User: A phenylalanine on one of the target's helices sits amid the residues this nanobody covers. The target is a ParD-like antitoxin from a type II toxin-antitoxin system of Gammaproteobacteria.

Target sequence: MASKPLRLDEELVDAASLVGKVKKRSAAKQIEYWAALGKNAKENPDLPIHFIEDVMEAEEERKQGLTSEYRFG

Starting nanobody: EVQLLESGGGLVQPGGSLRLSCAASGFTISDFFMYWVRQAPGKGPEWVSTIRSFSGSTYYADSVKGRFTISRDNSKNTLYLQMNSLRAEDTAVYYCAKLVFSGLYQLEIYRGQGTLVTVSS

Predicted structure:
Amino acid sequence: MASKPLRLDEELVDAASLVGKVKKRSAAKQIEYWAALGKNAKENPDLPIHFIEDVMEAEEERKQGLTSEYRFG
Amino acid sequence: EVQLLESGGGLVQPGGSLRLSCAASGFTISDFFMYWVRQAPGKGPEWVSTIRSFSGSTYYADSVKGRFTISRDNSKNTLYLQMNSLRAEDTAVYYCAKLVFSGLYQLEIYRGQGTLVTVSS
């Protein structure tokens, strides 16, 4: 997996850790989720934020192979 | 290549109806979130309605809820927008759009050329 270390504000990391426990994500993955959501929302201001979240969730399911299982005919 | 071709626009009186079509090629329409967005003269784009990949669940902006219906015909690979009880404020160019993720974890939007709907007496 390609990754780079970053030094981040402790309050941000702690907030991500708390939300991540609920969402079953590491603090790092939670920060990546928020960043992707914010970026896509800013770039697509005409789309409701919950619509963007639904698309991101469907992509996560696809990456885990769940959507491809449903797609086999 | 991905292509989207909207049609069905035109001039209609207030209270009238139109059905927009979006013929898709280069991909299977039911595999993707598809949506309609409109842009009135001098305004920014406004999301109208979405149909979810696979399940086909539908969603609507409050401004069109109860008047517009999004649907798809998978055998014709075509997306539709049935517009009823049209109002002057519905006047806009209507675009159908496909969402896809790129390899950069980026939403990319493909849209057609649009079809003009004019609601005027």

How do they meet?

Model: With each chain numbered sequentially, not by an antibody scheme, that residue is target F51. Binder F33 and Y35 in CDR1, framework W47, T50 in CDR2 and L99 in CDR3 surround it. Further along CDR3, F101, Y105, Q106 and L107 reach neighbouring helical surfaces. All structures and binding effects here are computed, and would need experiments to confirm them. The starting nanobody is the current lead until a mutant outranks it.

User: Is binding impaired by T50I with F54T, both in CDR2?

Model: No, it's predicted to be preserved, and the current lead stays. Isoleucine lies against target F51 as threonine does, while binder position 54 has no lasting contact either way. Binder Y105 also reaches target E32, without evident benefit.

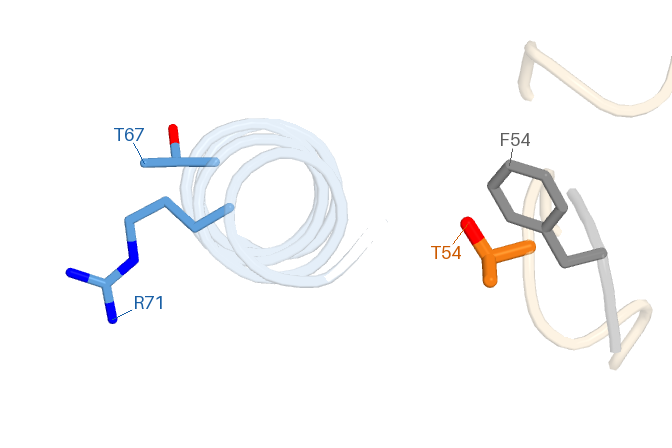
F54T near target T67 and R71, with the old side chain gray, the new one orange and target residues blue. Throughout, dashed lines are the polar contacts of just the one model drawn; some don't hold up in repeat predictions, and the text doesn't count them.

User: Is the CDR3 mutant L107R a stronger or weaker binder than the current lead?

Model: Weaker, by prediction. Leucine rests against target N40 and I52, and its backbone hydrogen-bonds to N40. The mutant cannot be placed reliably, so its contacts are unknown, but a long, charged side chain probably suits this partly nonpolar spot poorly.

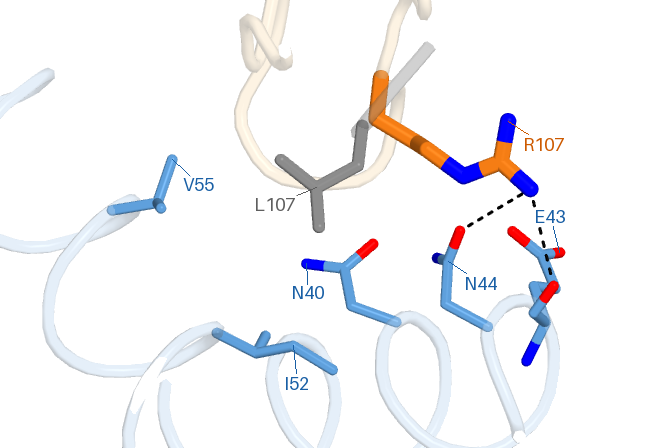
L107R with target N40, E43, N44, I52 and V55.

User: Is the F54E mutant worse at binding than the current lead?

Model: No, it is modelled as equivalent, and is not kept. Neither side chain engages the target consistently, which may be why trading a ring for a negative charge matters so little.

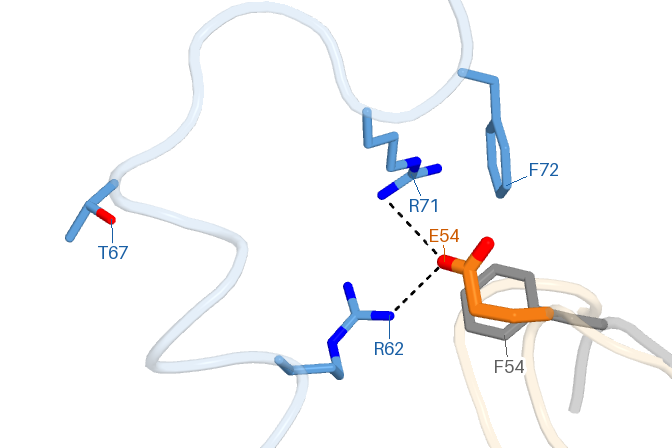
F54E with target R62, T67, R71 and F72.

User: Does S53P in CDR2 weaken the interaction?

Model: No, the predicted interaction tightens, and this mutant becomes the current lead. Serine has no stable contact, whereas proline grazes target E69 and Y70, and binder Y105 gains target E32. These small changes hardly explain the result. Proline restricts the backbone, so it may steady a useful loop shape.

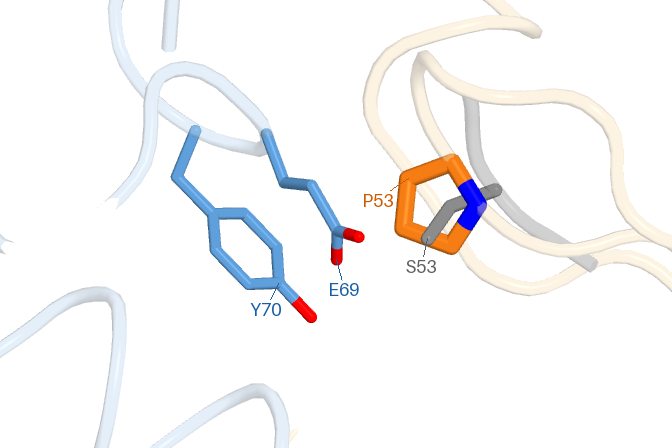
S53P with target E69 and Y70.

User: Is binding impaired by L99I with L104P, both in CDR3?

Model: Not at all; it's predicted to be enhanced, and both mutations join the current lead. Isoleucine keeps leucine's contacts with target F51 and V55, while proline gives up a faint touch on target K63. Target V55 gains binder L107 but loses binder F101, and binder Y105 leaves target E32. The loop may settle better, though neither mutation can be credited alone.

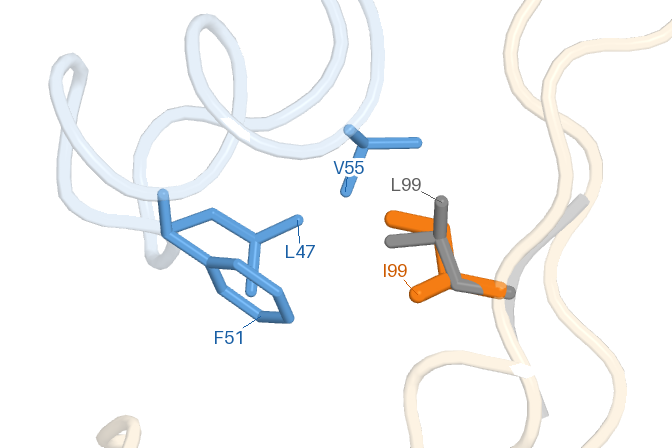
L99I with target L47, F51 and V55.

User: Does combining F33Y and Q106G make a stronger or weaker binder than the current lead?

Model: Far weaker, by prediction. Binder F33 lies across target F51, D54, V55 and A58, and binder Q106 hydrogen-bonds to target K39 and E43. No dependable arrangement emerges for the mutant. Glycine cannot make those side-chain bonds, and tyrosine's hydroxyl may crowd a snug site, so either could be responsible.

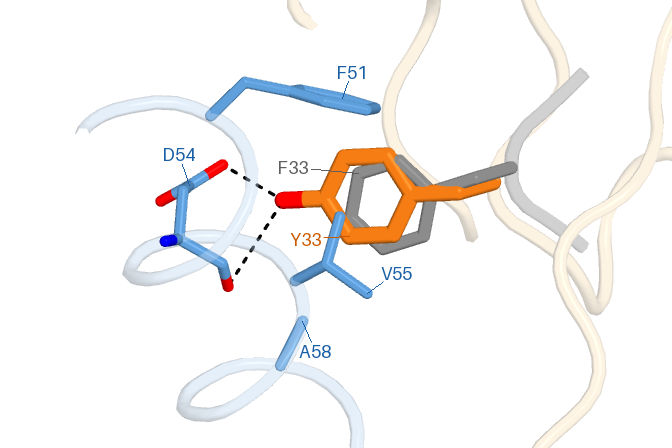
F33Y with target F51, D54, V55 and A58.

User: Is the Y35W mutant worse at binding than the current lead?

Model: Yes, it is computed to be much worse. Tyrosine touches target L47 and F51, but tryptophan keeps only L47. Binder F33, P45 and W47 also lose target F51, D46 and L47, respectively. The larger ring seems to disturb its neighbours, and gains elsewhere, including a salt bridge from binder R52 to target E61, do not compensate.

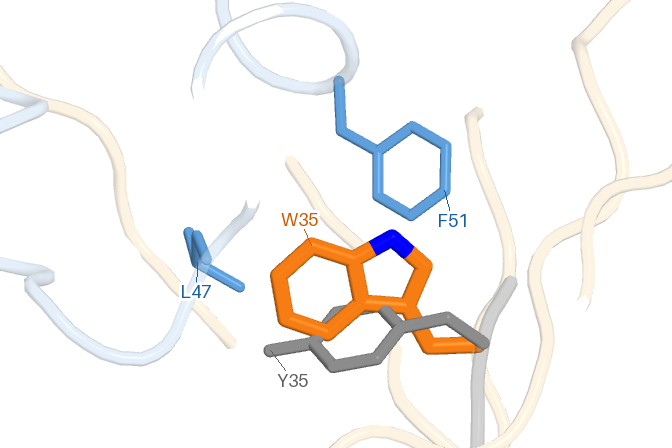
Y35W with target L47 and F51.

User: Does F33W weaken the interaction?

Model: Yes, it weakens the modelled interaction. Tryptophan retains target F51, V55 and A58 but not D54, which also loses the salt bridge it has with binder R52 in the current lead. CDR3 contacts rearrange as well. The extra bulk probably interferes with the fit around target D54.

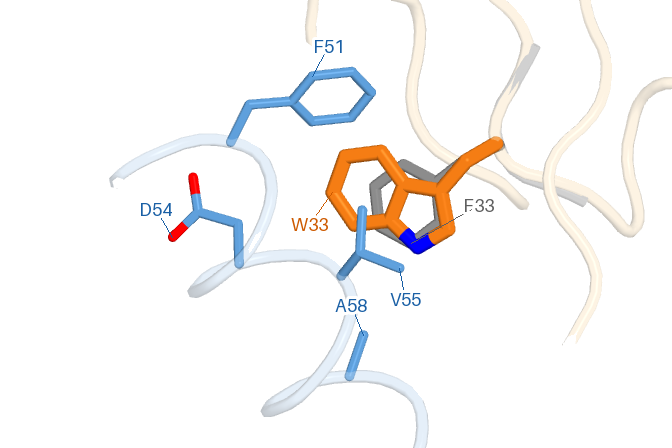
F33W with target F51, D54, V55 and A58.

User: Is binding impaired by Y35H with F54Y?

Model: Yes, severely, according to the prediction. Histidine still meets target F51 but trades L47 for F72 as the nanobody shifts. Binder F33 loses target F51, and binder R52 switches its salt bridge from target D54 to E61. Binder position 54 still has no regular partner, making Y35H the likelier cause, although this pair does not isolate it.

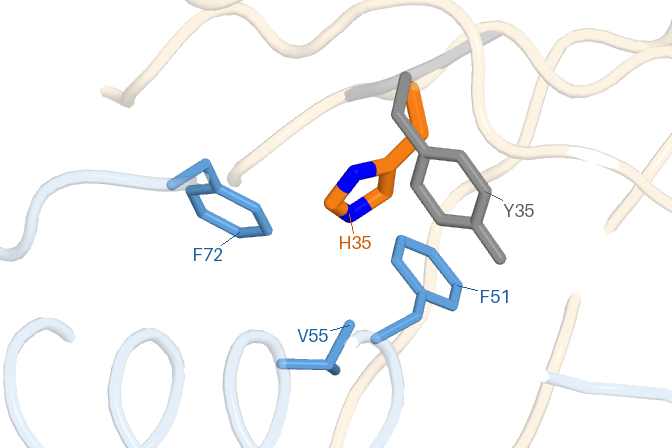
Y35H with target F51, V55 and F72, the old binder overlaid on the new pose.

User: Is the L107W mutant a stronger or weaker binder than the current lead?

Model: Much weaker, as modelled. Tryptophan touches target N40, I52 and V55 just as leucine does, but the backbone hydrogen bond to N40 disappears and the nanobody moves. Binder Y105 and Q106 also lose hydrogen bonds to target N40 and E43, respectively. The ring apparently needs more room than this spot offers.

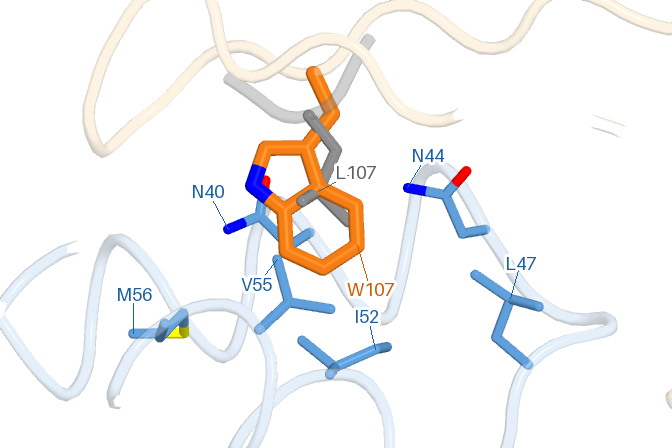
L107W with target N40, L47, I52 and V55.

User: Is the Y35N mutant worse at binding than the current lead?

Model: Yes, it is expected to be far worse. Asparagine loses target L47 and only brushes F51, while binder W47 loses target F51 and binder P45 loses target D46. A short polar side chain probably leaves unfilled the space that tyrosine occupies. Taken with tryptophan, this suggests a narrow tolerance for size and shape.

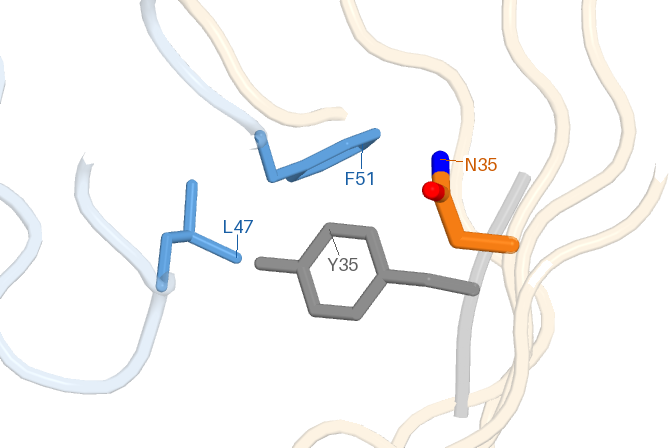
Y35N with target L47 and F51.

User: Does F33V with R52N, in CDR1 and CDR2, weaken the interaction?

Model: Yes, the computed interaction weakens greatly. Valine keeps target V55 but no longer reaches F51, D54 or A58. Asparagine, shorter than arginine and uncharged, loses the salt bridge to target D54 and finds no stable substitute. Both losses plausibly matter, but their shares cannot be separated.

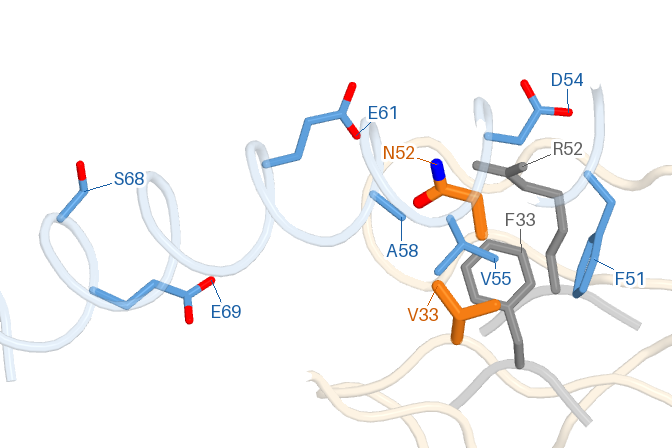
F33V and R52N with target F51, D54, V55, A58 and E61.

User: Is binding impaired by F101V in CDR3?

Model: Not at all; predicted binding is enhanced, and the mutation joins the current lead. Phenylalanine lies against target M56 and E59, whereas valine meets V55 and E59. A compact nonpolar side chain may sit more comfortably against this helix. The contacts explain this only partly, since binder I99 loses target V55, and binder Y105 and Q106 lose their hydrogen bonds to target N40 and E43.

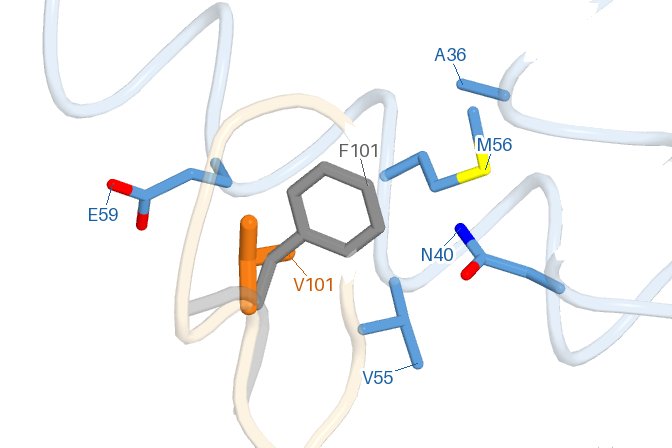
F101V with target V55, M56 and E59.

User: Does Y59V in CDR2 with V101R give a stronger or weaker binder than the current lead?

Model: Weaker, the prediction says. Binder Y59 leans on target H50 and F51 and hydrogen-bonds to D54, and valine sustains none of this. Arginine at binder position 101 exchanges target V55 and E59 for M56, including a hydrogen bond to its backbone. Losing the tyrosine looks costly, though arginine may contribute.

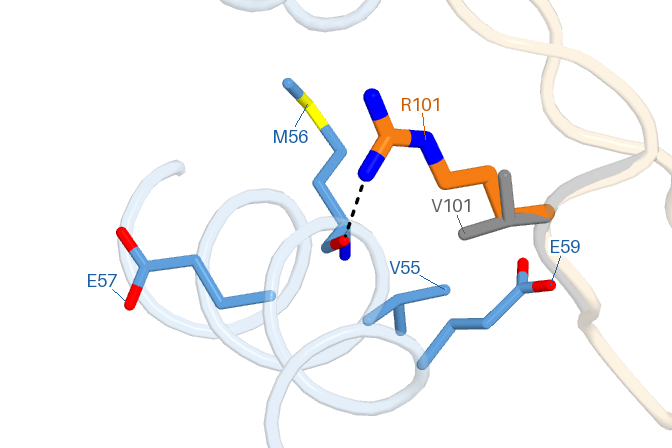
V101R with target V55, M56, E57 and E59.

User: Is the mutant with Y59N and Q106Y worse at binding than the current lead?

Model: Yes, it is predicted to be worse. Asparagine merely skims target H50, giving up F51 and D54, and binder R52 loses its salt bridge too. Tyrosine at binder position 106 touches target K39 without glutamine's hydrogen bond. Lost polar interactions at either site could account for the decline.

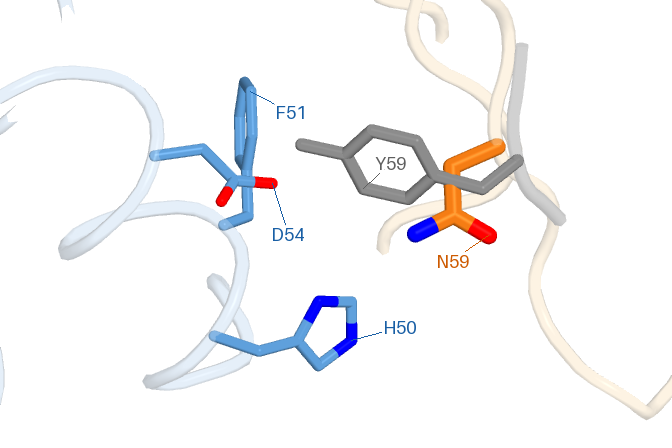
Y59N with target H50, F51 and D54.

User: Does F33R, together with I109Q in CDR3, weaken the interaction?

Model: Yes, it weakens the predicted interaction. Arginine keeps target F51 and V55, drops A58 and forms a salt bridge with D54. Where isoleucine just grazes target N44 and L47, glutamine hydrogen-bonds to N44 and D46 and rests against L47. However, binder Y59 loses target H50, F51 and D54, which may outweigh the new polar bonds.

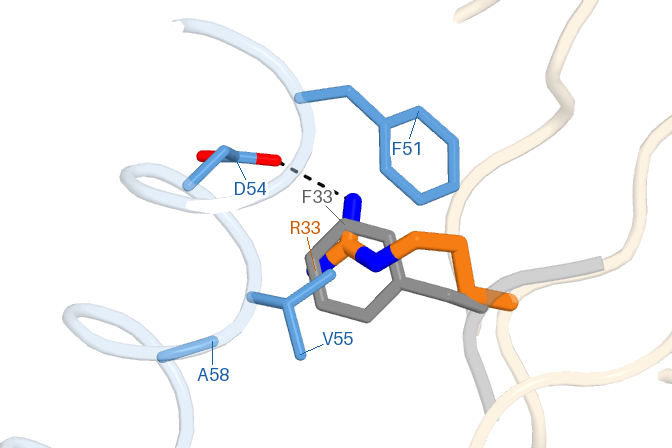
F33R with target F51, D54, V55 and A58.

User: Which design ranks highest overall?

Model: The one carrying S53P, L99I, F101V and L104P. It is predicted to bind far better than the start, with a confidently modelled interface.

Final sequence: EVQLLESGGGLVQPGGSLRLSCAASGFTISDFFMYWVRQAPGKGPEWVSTIRPFSGSTYYADSVKGRFTISRDNSKNTLYLQMNSLRAEDTAVYYCAKIVVSGPYQLEIYRGQGTLVTVSS

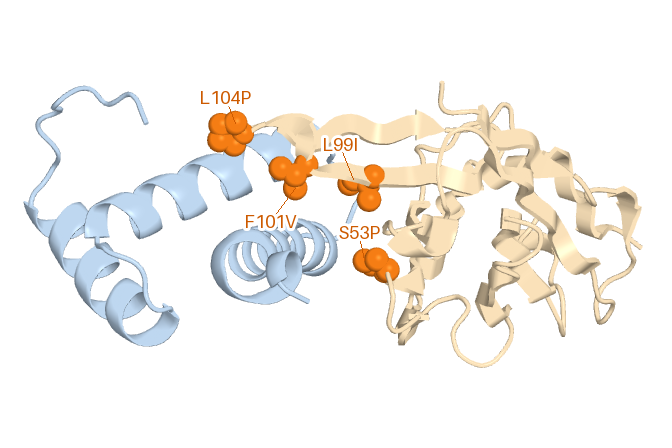
The final complex, with the target pale blue, the binder pale orange and side chains that differ from the start as orange spheres.

User: What does this target want from a binder?

Model: The predictions favor aromatic rings of fitting size around target F51: phenylalanine at binder position 33, tyrosine at 35 and 59, and tryptophan at 47, supported by T50 and I99. The evidence is clearest at 35, where both a larger and a smaller side chain fare far worse. Binder Y59 changes only alongside other mutations, and W47 is never varied. Beside this cluster, target D54 takes a salt bridge from binder R52 and a hydrogen bond from binder Y59.

In CDR3, the predictions favor compact valine at 101 against target V55 and E59, and leucine at 107 against target N40 and I52, with binder Q106 hydrogen-bonding to target K39. Proline is favored at binder position 53, and at 104 when paired with I99, while 54 appears tolerant.

They argue against tryptophan at binder positions 33, 35 or 107, a small polar residue at 35, arginine at 107, and new polar bonds that come at the expense of the rings around target F51.